# Substitutions in a nanobody against a bacterial SCP2 domain

The target, a bacterial SCP2 domain-containing protein: MSDLNNDIEEVIKNLKLADRKSLNNIYLQLIDEQNENIFINLDTGESIKELLHNTHSLIIKMSIQTFNELKNNEKHPEDLMFEEKIKISGDLKLLQ

The starting binder, a nanobody (VHH) of 118 residues: QVQLVESGGGLVQPGGSLRLSCAASGFTFSRYWMNWYRQVPGQGLEWVTSISYGGTTFYADSVKGRFTVSRDNPKSTVSLQMNSLKPEDTGVYYCMAFQLFDPPDQHWGQGTQVTVSS

The predicted pose of the binder on its target:
């Protein structure tokens, strides 16, 4: 199985986030086939089951299937956004 | 020329309602996520709500159940219905259009004042 940190780095690259100064307060919300949530801090790689949402954070939401398509370059990120397979909520200023 | 123009702000009593509108022009509206932010005195700029290309909505916890965002792609407008207003909702409300790719892009409106006071 791939190293999760390497997978996260590839997804950050494909989302065009790799050249940012900091990914602090930016989280990836992954939803598995049982509709269980995993939140990943994109700055540290730390995962948690629950996130206290606030007005100063950004959440990028996708299924594990979409995560795999993105990390493997199987789909263009723009197409995934138009298909509503990647959803973004919270403080979009964090993306500049 | 990109423009976002907010309207509908004003003075209202606690418990009252307001409907904000944002008219967009100069870009392909249907390709942008639309957002509302507010500048609250003493708190800086905070995210309030977002609506995706297909109409999926997201809300800050402080406004869930009270605020409703909607978009009308043919008219290039986004609206914010604000119910059960509280003094802490006082602020300048900004409409923002966001695109992540090719290139990443944000457009901001001028803001509209909402004042909730007895």
């Amino acid at each position: 199985m791939s190293d999760l940190n390497n997978d996260i780095e590839e997804v950050i690259k494909n989302l065009k986030l790799a050249d940012r100064k900091s990914l602090n307060n930016i989280y990836l919300q992954l939803i598995d086939e049982q509709n269980e949530n995993i939140f990943i801090n994109l700055d540290t790689g730390e995962s948690i089951k629950e996130l206290l949402h606030n007005t100063h954070s950004l959440i990028i939401k996708m299924s594990i299937q979409t995560f795999n398509e993105l990390k493997n370059n199987e789909k263009h990120p723009e197409d995934l956004m138009f298909e509503e397979k990647i959803k973004i909520s919270g403080d979009l200023k964090l993306l500049q | 020329q990109v423009q976002l123009v907010e309207s509908g702000g004003g003075l209202v009593q606690p418990g009252g309602s307001l409907r904000l509108s944002c008219a967009a022009s100069g870009f392909t509206f249907s390709r942008y996520w639309m957002n509302w932010y507010r500048q609250v005195p003493g708190q800086g700029l905070e995210w309030v709500t977002s609506i995706s290309y297909g109409g999926t909505t997201f809300y800050a916890d402080s406004v869930k159940g009270r605020f409703t965002v909607s978009r009308d792609n043919p008219k290039s407008t986004v609206s914010l219905q604000m119910n059960s207003l509280k003094p802490e909702d006082t602020g300048v409300y900004y409409c923002m259009a966001f695109q992540l790719f090719d290139p990443p892009d944000q457009h901001w409106g001028q803001g509209t004042q909402v004042t909730v006071s007895s």

Residues are numbered sequentially along each chain, without an antibody numbering scheme. The site on the target includes helical stretches around Leu15, Pro77 to Phe82 and Leu92 to Leu95, and a strand from Lys87 to Ser89. Its hydrophobic side chains are interspersed with charged ones such as Lys16, Glu78 and Glu84.

All structures and outcomes here are computed predictions, and none is a laboratory measurement. Each trial modifies the current lead and is compared with it. The first lead is the starting nanobody, which has no reliable placement on the target.

## Trial 1: F98L

The predicted effect of F98L, in CDR3, is negative. Leucine keeps the position hydrophobic but gives up the aromatic ring. Neither version docks convincingly, so contacts cannot explain the difference, and Phe98 stays.

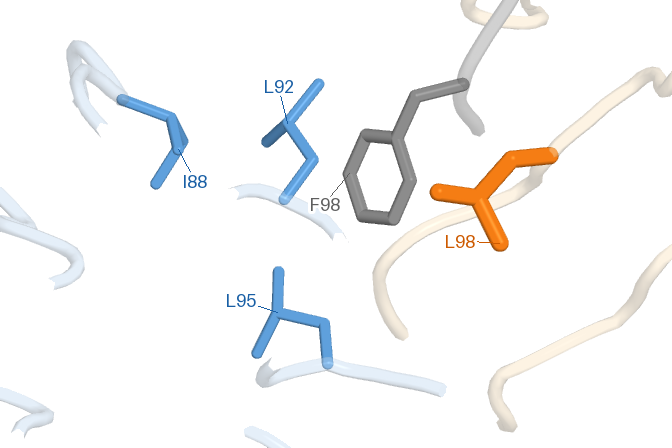
F98L near target Ile88, Leu92 and Leu95, with the old side chain gray, the new one orange and target residues blue, as in every close-up. Only one of the repeated predictions is pictured each time, with dashes for its possible hydrogen bonds; the discussion ignores those that don't recur across predictions.

## Trial 2: L100Y+Q106Y

Together, L100Y+Q106Y have a positive predicted effect and give the new current lead. A defined complex now appears. Tyr100 lies against target Leu15, Met81, Ile88 and Leu95 and hydrogen-bonds to the Leu15 backbone. Tyr106, also in CDR3, rests on target Leu92 and Gln96 and hydrogen-bonds to the Leu92 backbone.

Tyrosine plausibly suits both places because it can cover a nonpolar surface while satisfying a polar backbone group. The credit belongs to the pair.

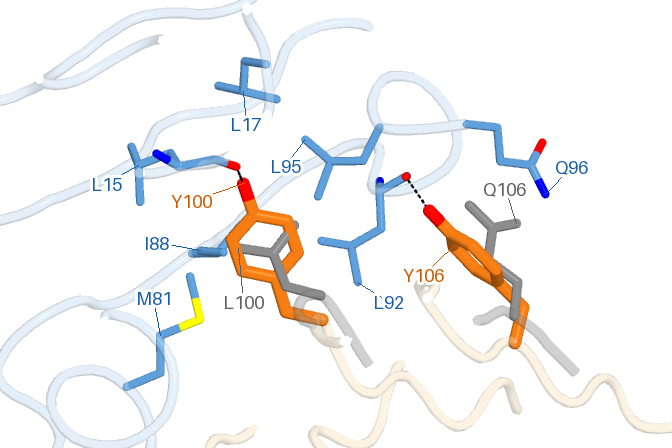
L100Y+Q106Y with target Leu15, Met81, Ile88, Leu92, Leu95 and Gln96.

## Trial 3: F58L+D102N

For F58L+D102N the prediction is negative. In the lead, Phe58 of CDR2 covers target Lys87 and Ser89, while Asp102 of CDR3 forms a salt bridge with target Lys16. The variant has no dependable binding mode. Leucine offers less flat surface to the strand and asparagine lacks the charge, so either could be responsible.

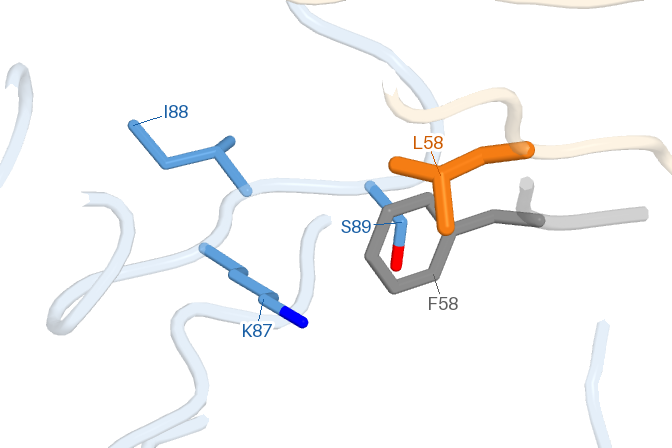
F58L beside target Lys87, Ile88 and Ser89.

## Trial 4: F58L+Y100D

F58L+Y100D has a strongly negative predicted effect, and the docking becomes uncertain. Besides removing the ring from target Lys87 and Ser89, it replaces Tyr100 with a short carboxylate. Burying that charge among the target's leucines, methionine and isoleucine should be costly, although the two substitutions are not separated here.

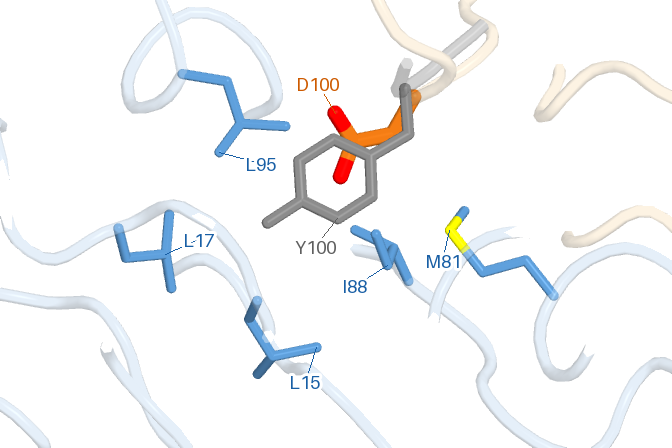
Y100D among target Leu15, Leu17, Met81, Ile88 and Leu95.

## Trial 5: Y100R

With Y100R alone, the predicted effect is strongly negative. The arrangement in which Tyr100 meets target Leu15, Met81, Ile88 and Leu95 no longer holds reliably. Arginine is long and can donate hydrogen bonds, but its charged tip is probably a poor match for this hydrophobic patch.

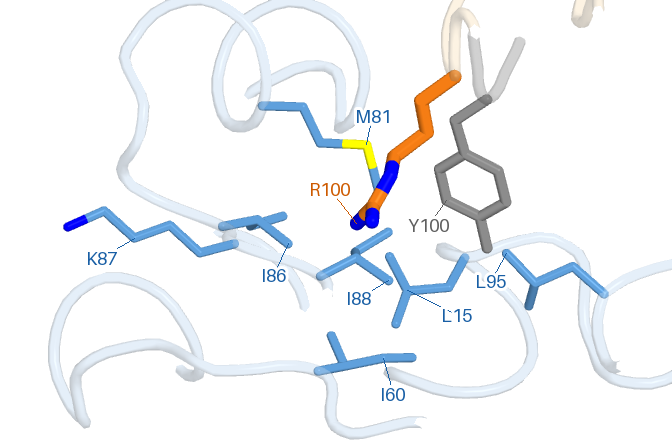
Y100R laid onto the earlier design's pose, with target Leu15, Met81, Ile88 and Leu95.

## Trial 6: N35I+S52R

The pair N35I+S52R is predicted to have a negative effect. In the lead, Asn35 of CDR1 only grazes target Leu92, and Ser52 of CDR2 hydrogen-bonds to target Glu84. The variant cannot be placed with confidence. Arginine could in principle pair with Glu84, but it is much bulkier than serine, and target Lys87 is nearby. The loss of polarity at position 35 may matter as well.

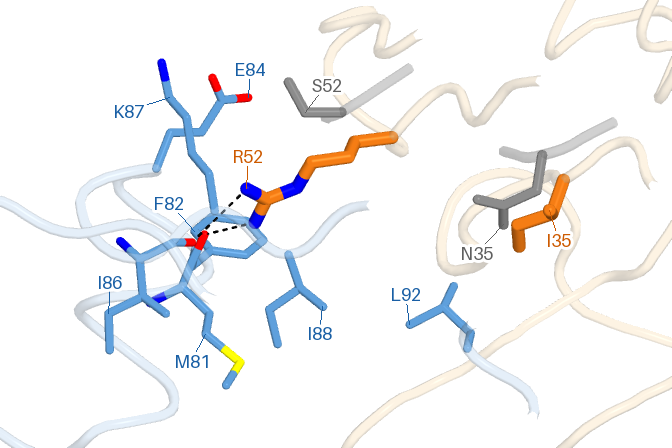
N35I+S52R with target Met81, Phe82, Glu84, Lys87 and Leu92.

## Trial 7: N35Y

N35Y is strongly negative in the prediction and leaves the complex ill defined. The faint contact between Asn35 and target Leu92 does not explain so large an effect. A ring may crowd the interface or neighboring binder side chains: a residue that makes little contact does not necessarily have room to grow.

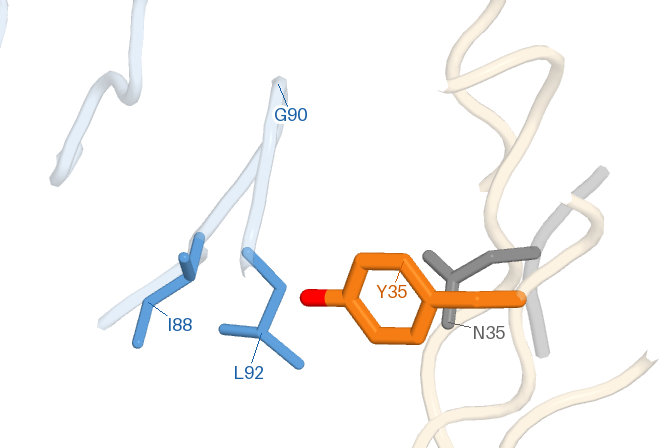
N35Y near target Ile88, Gly90 and Leu92.

## Trial 8: Y100I

The predicted effect of Y100I is strongly negative, with no trustworthy docking left. Isoleucine is chemically compatible with the hydrophobic patch, but it is shorter than tyrosine and has no hydroxyl to offer the target's Leu15 backbone. Since arginine also fares poorly, position 100 seems to need some combination of tyrosine's reach, ring and hydrogen bond.

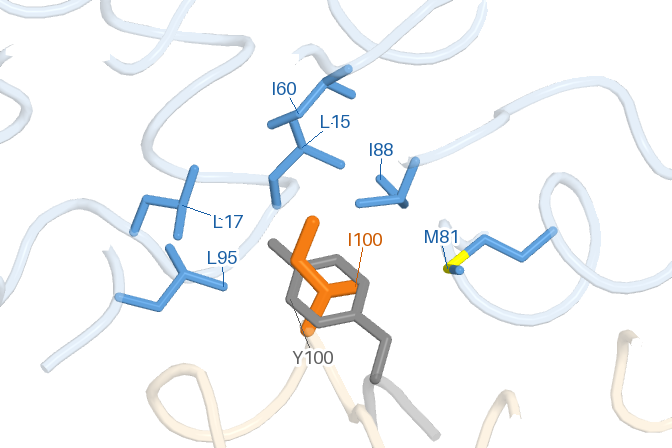
Y100I with target Leu15, Leu17, Met81, Ile88 and Leu95.

## Trial 9: S52D

S52D is neutral in its predicted effect, so the lead keeps Ser52. The hydrogen bond to target Glu84 gives way to a salt bridge between Asp52 and target Lys87.

Other contacts shift too. Binder Trp47 gains a hydrogen bond to the target's Gly90 backbone, and binder Thr56 gains one to Lys87. Meanwhile binder Trp33 loses its contact with Lys87, Met96 leaves Leu92, and the Gly54 backbone no longer bonds to Glu84. Gains and losses appear to cancel.

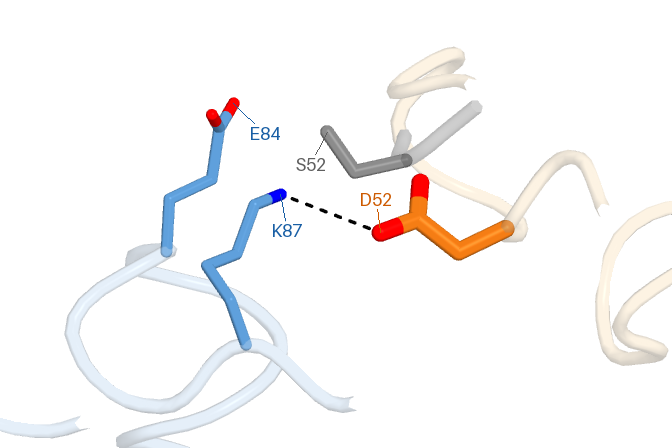
S52D with target Glu84 and Lys87.

## Trial 10: F98Y+D102L

A strongly negative predicted effect follows from F98Y+D102L, and the binder's position becomes doubtful. Phe98 sits against target Leu92 and Leu95, where an added hydroxyl might find no partner. Leucine at 102 cannot keep the salt bridge to target Lys16. Either change could account for the result.

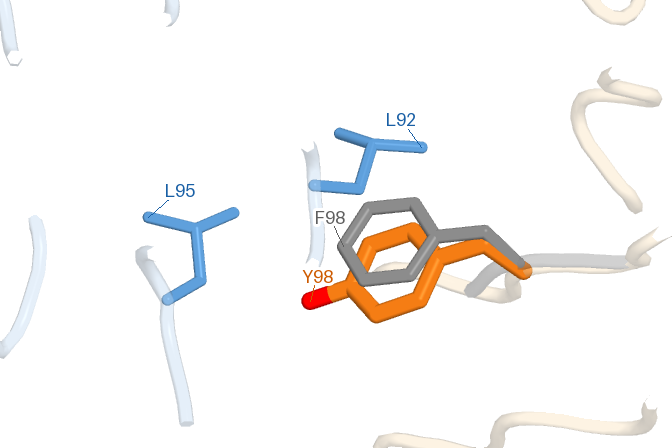
F98Y laid onto the earlier design's pose, with target Leu92 and Leu95.

## Trial 11: S30F+R31V

In CDR1, S30F+R31V gives a strongly negative prediction. Ser30 has no persistent contact in the lead, whereas Arg31 forms a salt bridge with target Glu78 and leans on Phe82. The variant does not settle on the target. Valine has neither arginine's charge nor its reach, which is a likely cause, though the bulky Phe30 may contribute.

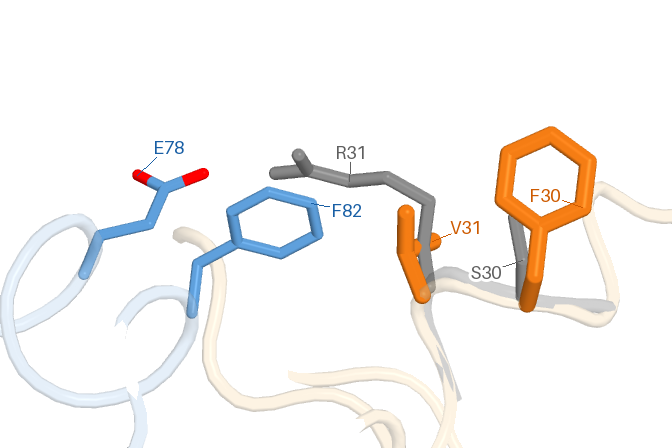
S30F+R31V laid onto the earlier design's pose, with target Glu78 and Phe82.

## Trial 12: Y106W

Y106W leaves the prediction essentially unchanged, and Tyr106 is retained. Tryptophan keeps the contact with target Gln96 and reaches Leu95, but gives up both the Leu92 contact and the hydrogen bond to its backbone. That bond therefore seems dispensable when another large ring covers this part of the site.

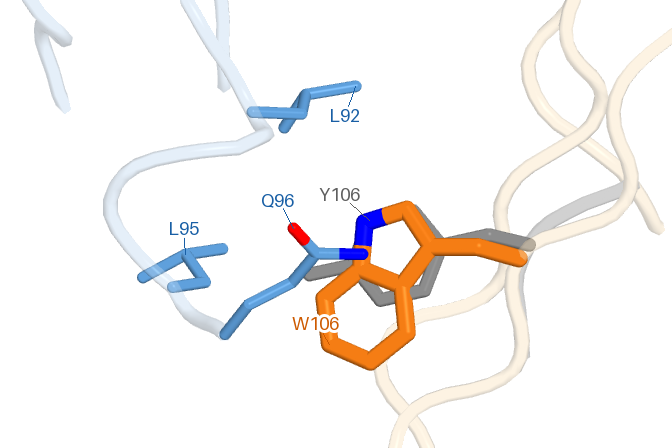
Y106W against target Leu92, Leu95 and Gln96.

## Trial 13: Y100I+Y106Q

The predicted effect of Y100I+Y106Q is strongly negative. Both tyrosines go, along with their hydroxyl groups and the rings that cover the target around Leu15 and Leu92, and no clear complex remains. Because Y100I is already very damaging alone, this says little about glutamine at 106.

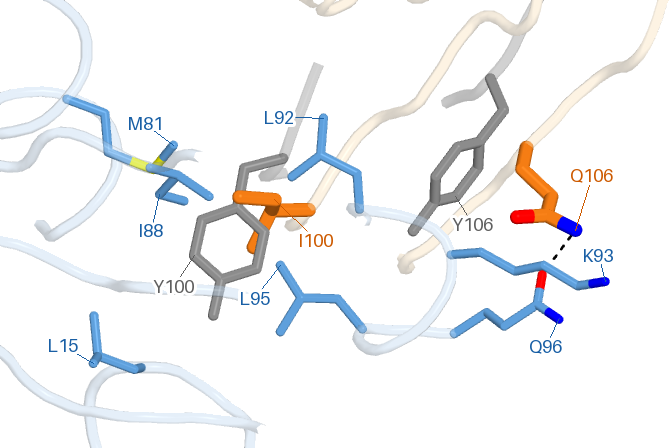
Y100I+Y106Q with target Leu15, Met81, Ile88, Leu92, Leu95 and Gln96.

## Trial 14: F58N+F98M

F58N+F98M also has a strongly negative predicted effect, with the docking unresolved. A small amide replaces the ring over target Lys87 and Ser89, and a flexible chain replaces the ring against target Leu92 and Leu95. Broad, rigid surfaces may be useful in both places, but their contributions cannot be told apart.

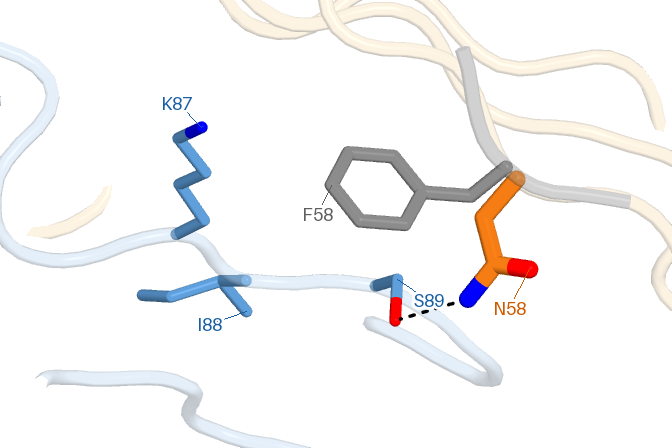
F58N beside target Lys87, Ile88 and Ser89.

## Trial 15: F98S

For F98S, the predicted effect is negative. Serine is too small and polar to replace the phenylalanine against target Leu92 and Leu95, and the binding mode is no longer secure. Together with F98L, this suggests that position 98 benefits from a large nonpolar ring.

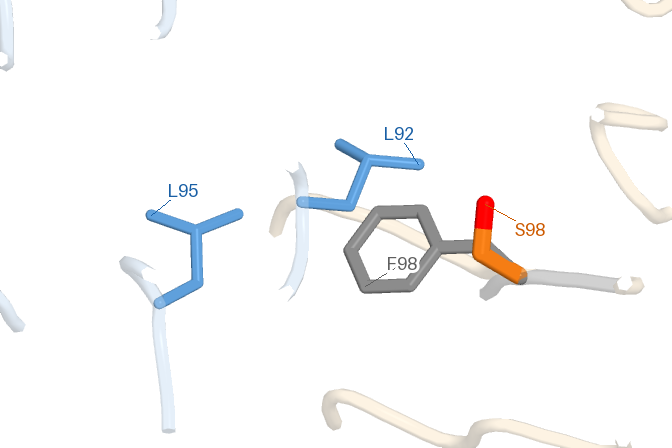
F98S laid onto the earlier design's pose, with target Leu92 and Leu95.

## Trial 16: Q99R+F101L

Q99R+F101L has a strongly positive predicted effect and becomes the current lead. Gln99 makes no lasting contact, whereas Arg99 lies along target Glu78 and forms a salt bridge with it. Phe101 touches target Lys16, Pro77, Glu78 and Met81, while Leu101 touches only Glu78. Binder Trp33 and Phe98 both gain contact with Met81.

The new charge complements an acidic part of the target, and the smaller leucine may let neighboring rings close around Met81. Neither substitution is tested alone, so the gain belongs to both together.

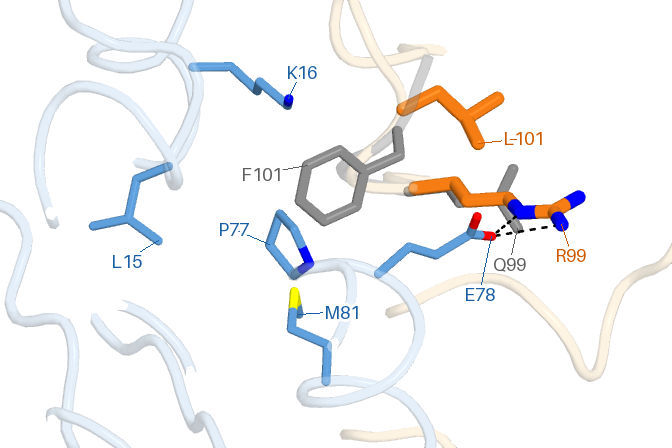
Q99R+F101L with target Lys16, Pro77, Glu78 and Met81.

## Trial 17: S52G+Y106P

The prediction for S52G+Y106P is strongly negative, although the binder still docks. Gly52 loses the hydrogen bond to target Glu84. Pro106 touches target Gln96 but neither covers Leu92 nor bonds to its backbone, and proline may also distort CDR3.

Binder Arg99 stops lying against Glu78. New contacts appear, from binder Glu46 to target Thr55 and from binder Asp61 to target His53, including a backbone hydrogen bond, but they evidently do not compensate.

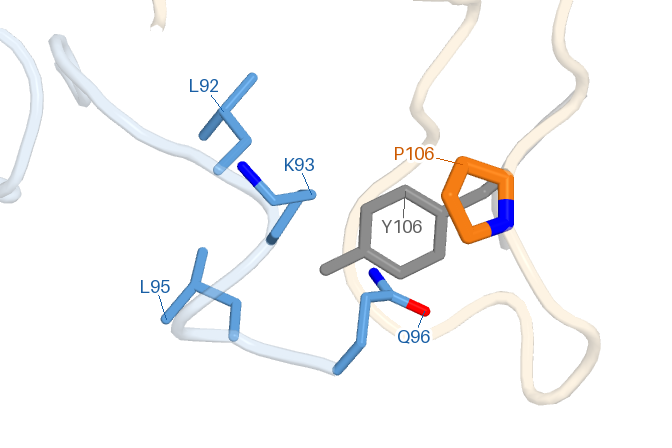
Y106P with target Leu92, Lys93, Leu95 and Gln96.

## Trial 18: Y53T

With Y53T, in CDR2, the predicted effect is positive, and the substitution is kept. Binder Tyr53 touches target Met81 and Phe82, while threonine touches only Phe82. Binder Arg31 gains a salt bridge with target Asp79. Removing the ring may give this arginine better access to the acidic helix, which would explain how a smaller residue helps.

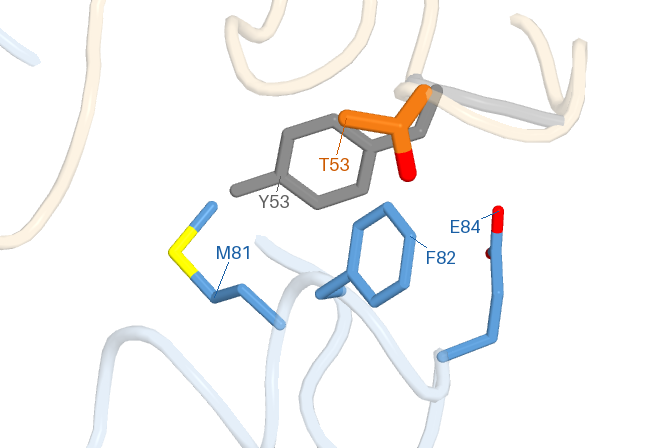
Y53T near target Met81, Phe82 and Glu84.

## The final design

The best design carries Y53T, Q99R, L100Y, F101L and Q106Y. It is predicted to be far better than the start and has a confidently modelled interface.

Its sequence: QVQLVESGGGLVQPGGSLRLSCAASGFTFSRYWMNWYRQVPGQGLEWVTSISTGGTTFYADSVKGRFTVSRDNPKSTVSLQMNSLKPEDTGVYYCMAFRYLDPPDYHWGQGTQVTVSS

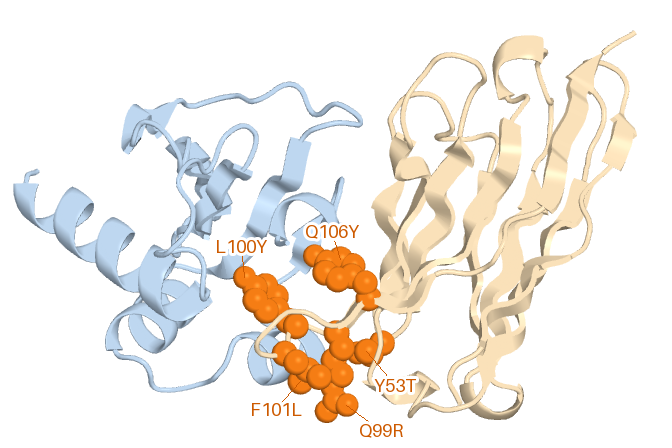
The whole final complex, with the target pale blue, the binder pale orange and the side chains that differ from the start as orange spheres.

## What this target wants from a binder

The predictions favor aromatic CDR3 side chains over the target's hydrophobic surface. The clearest case is Tyr100, which covers the patch around Leu15, Met81, Ile88 and Leu95 and bonds to the Leu15 backbone. Phenylalanine is favored at 98, against Met81, Leu92 and Leu95, while tyrosine and tryptophan serve about equally at 106.

Near target Glu78 and Asp79, the favored designs supply positive charge through Arg31 and Arg99, with modestly sized neighbors, Thr53 and Leu101. The evidence for positions 31, 99 and 101 comes only from paired substitutions. Position 52 accepts a small polar residue, either serine facing Glu84 or aspartate facing Lys87.

Binder Trp33 and Phe58 cover the target strand, and framework residues Tyr37, Trp47 and Trp108 meet the stretch from Gly90 to Lys93. None of these is varied alone. Nor is Asp102, which in the final model touches Lys16 without its earlier salt bridge.

The predictions argue against charged or aliphatic replacements at 100, smaller residues at 98 and a bulky ring at 35. Arginine or glycine at 52, proline at 106 and loss of the ring at 58 also call for caution, though each appears only alongside another substitution.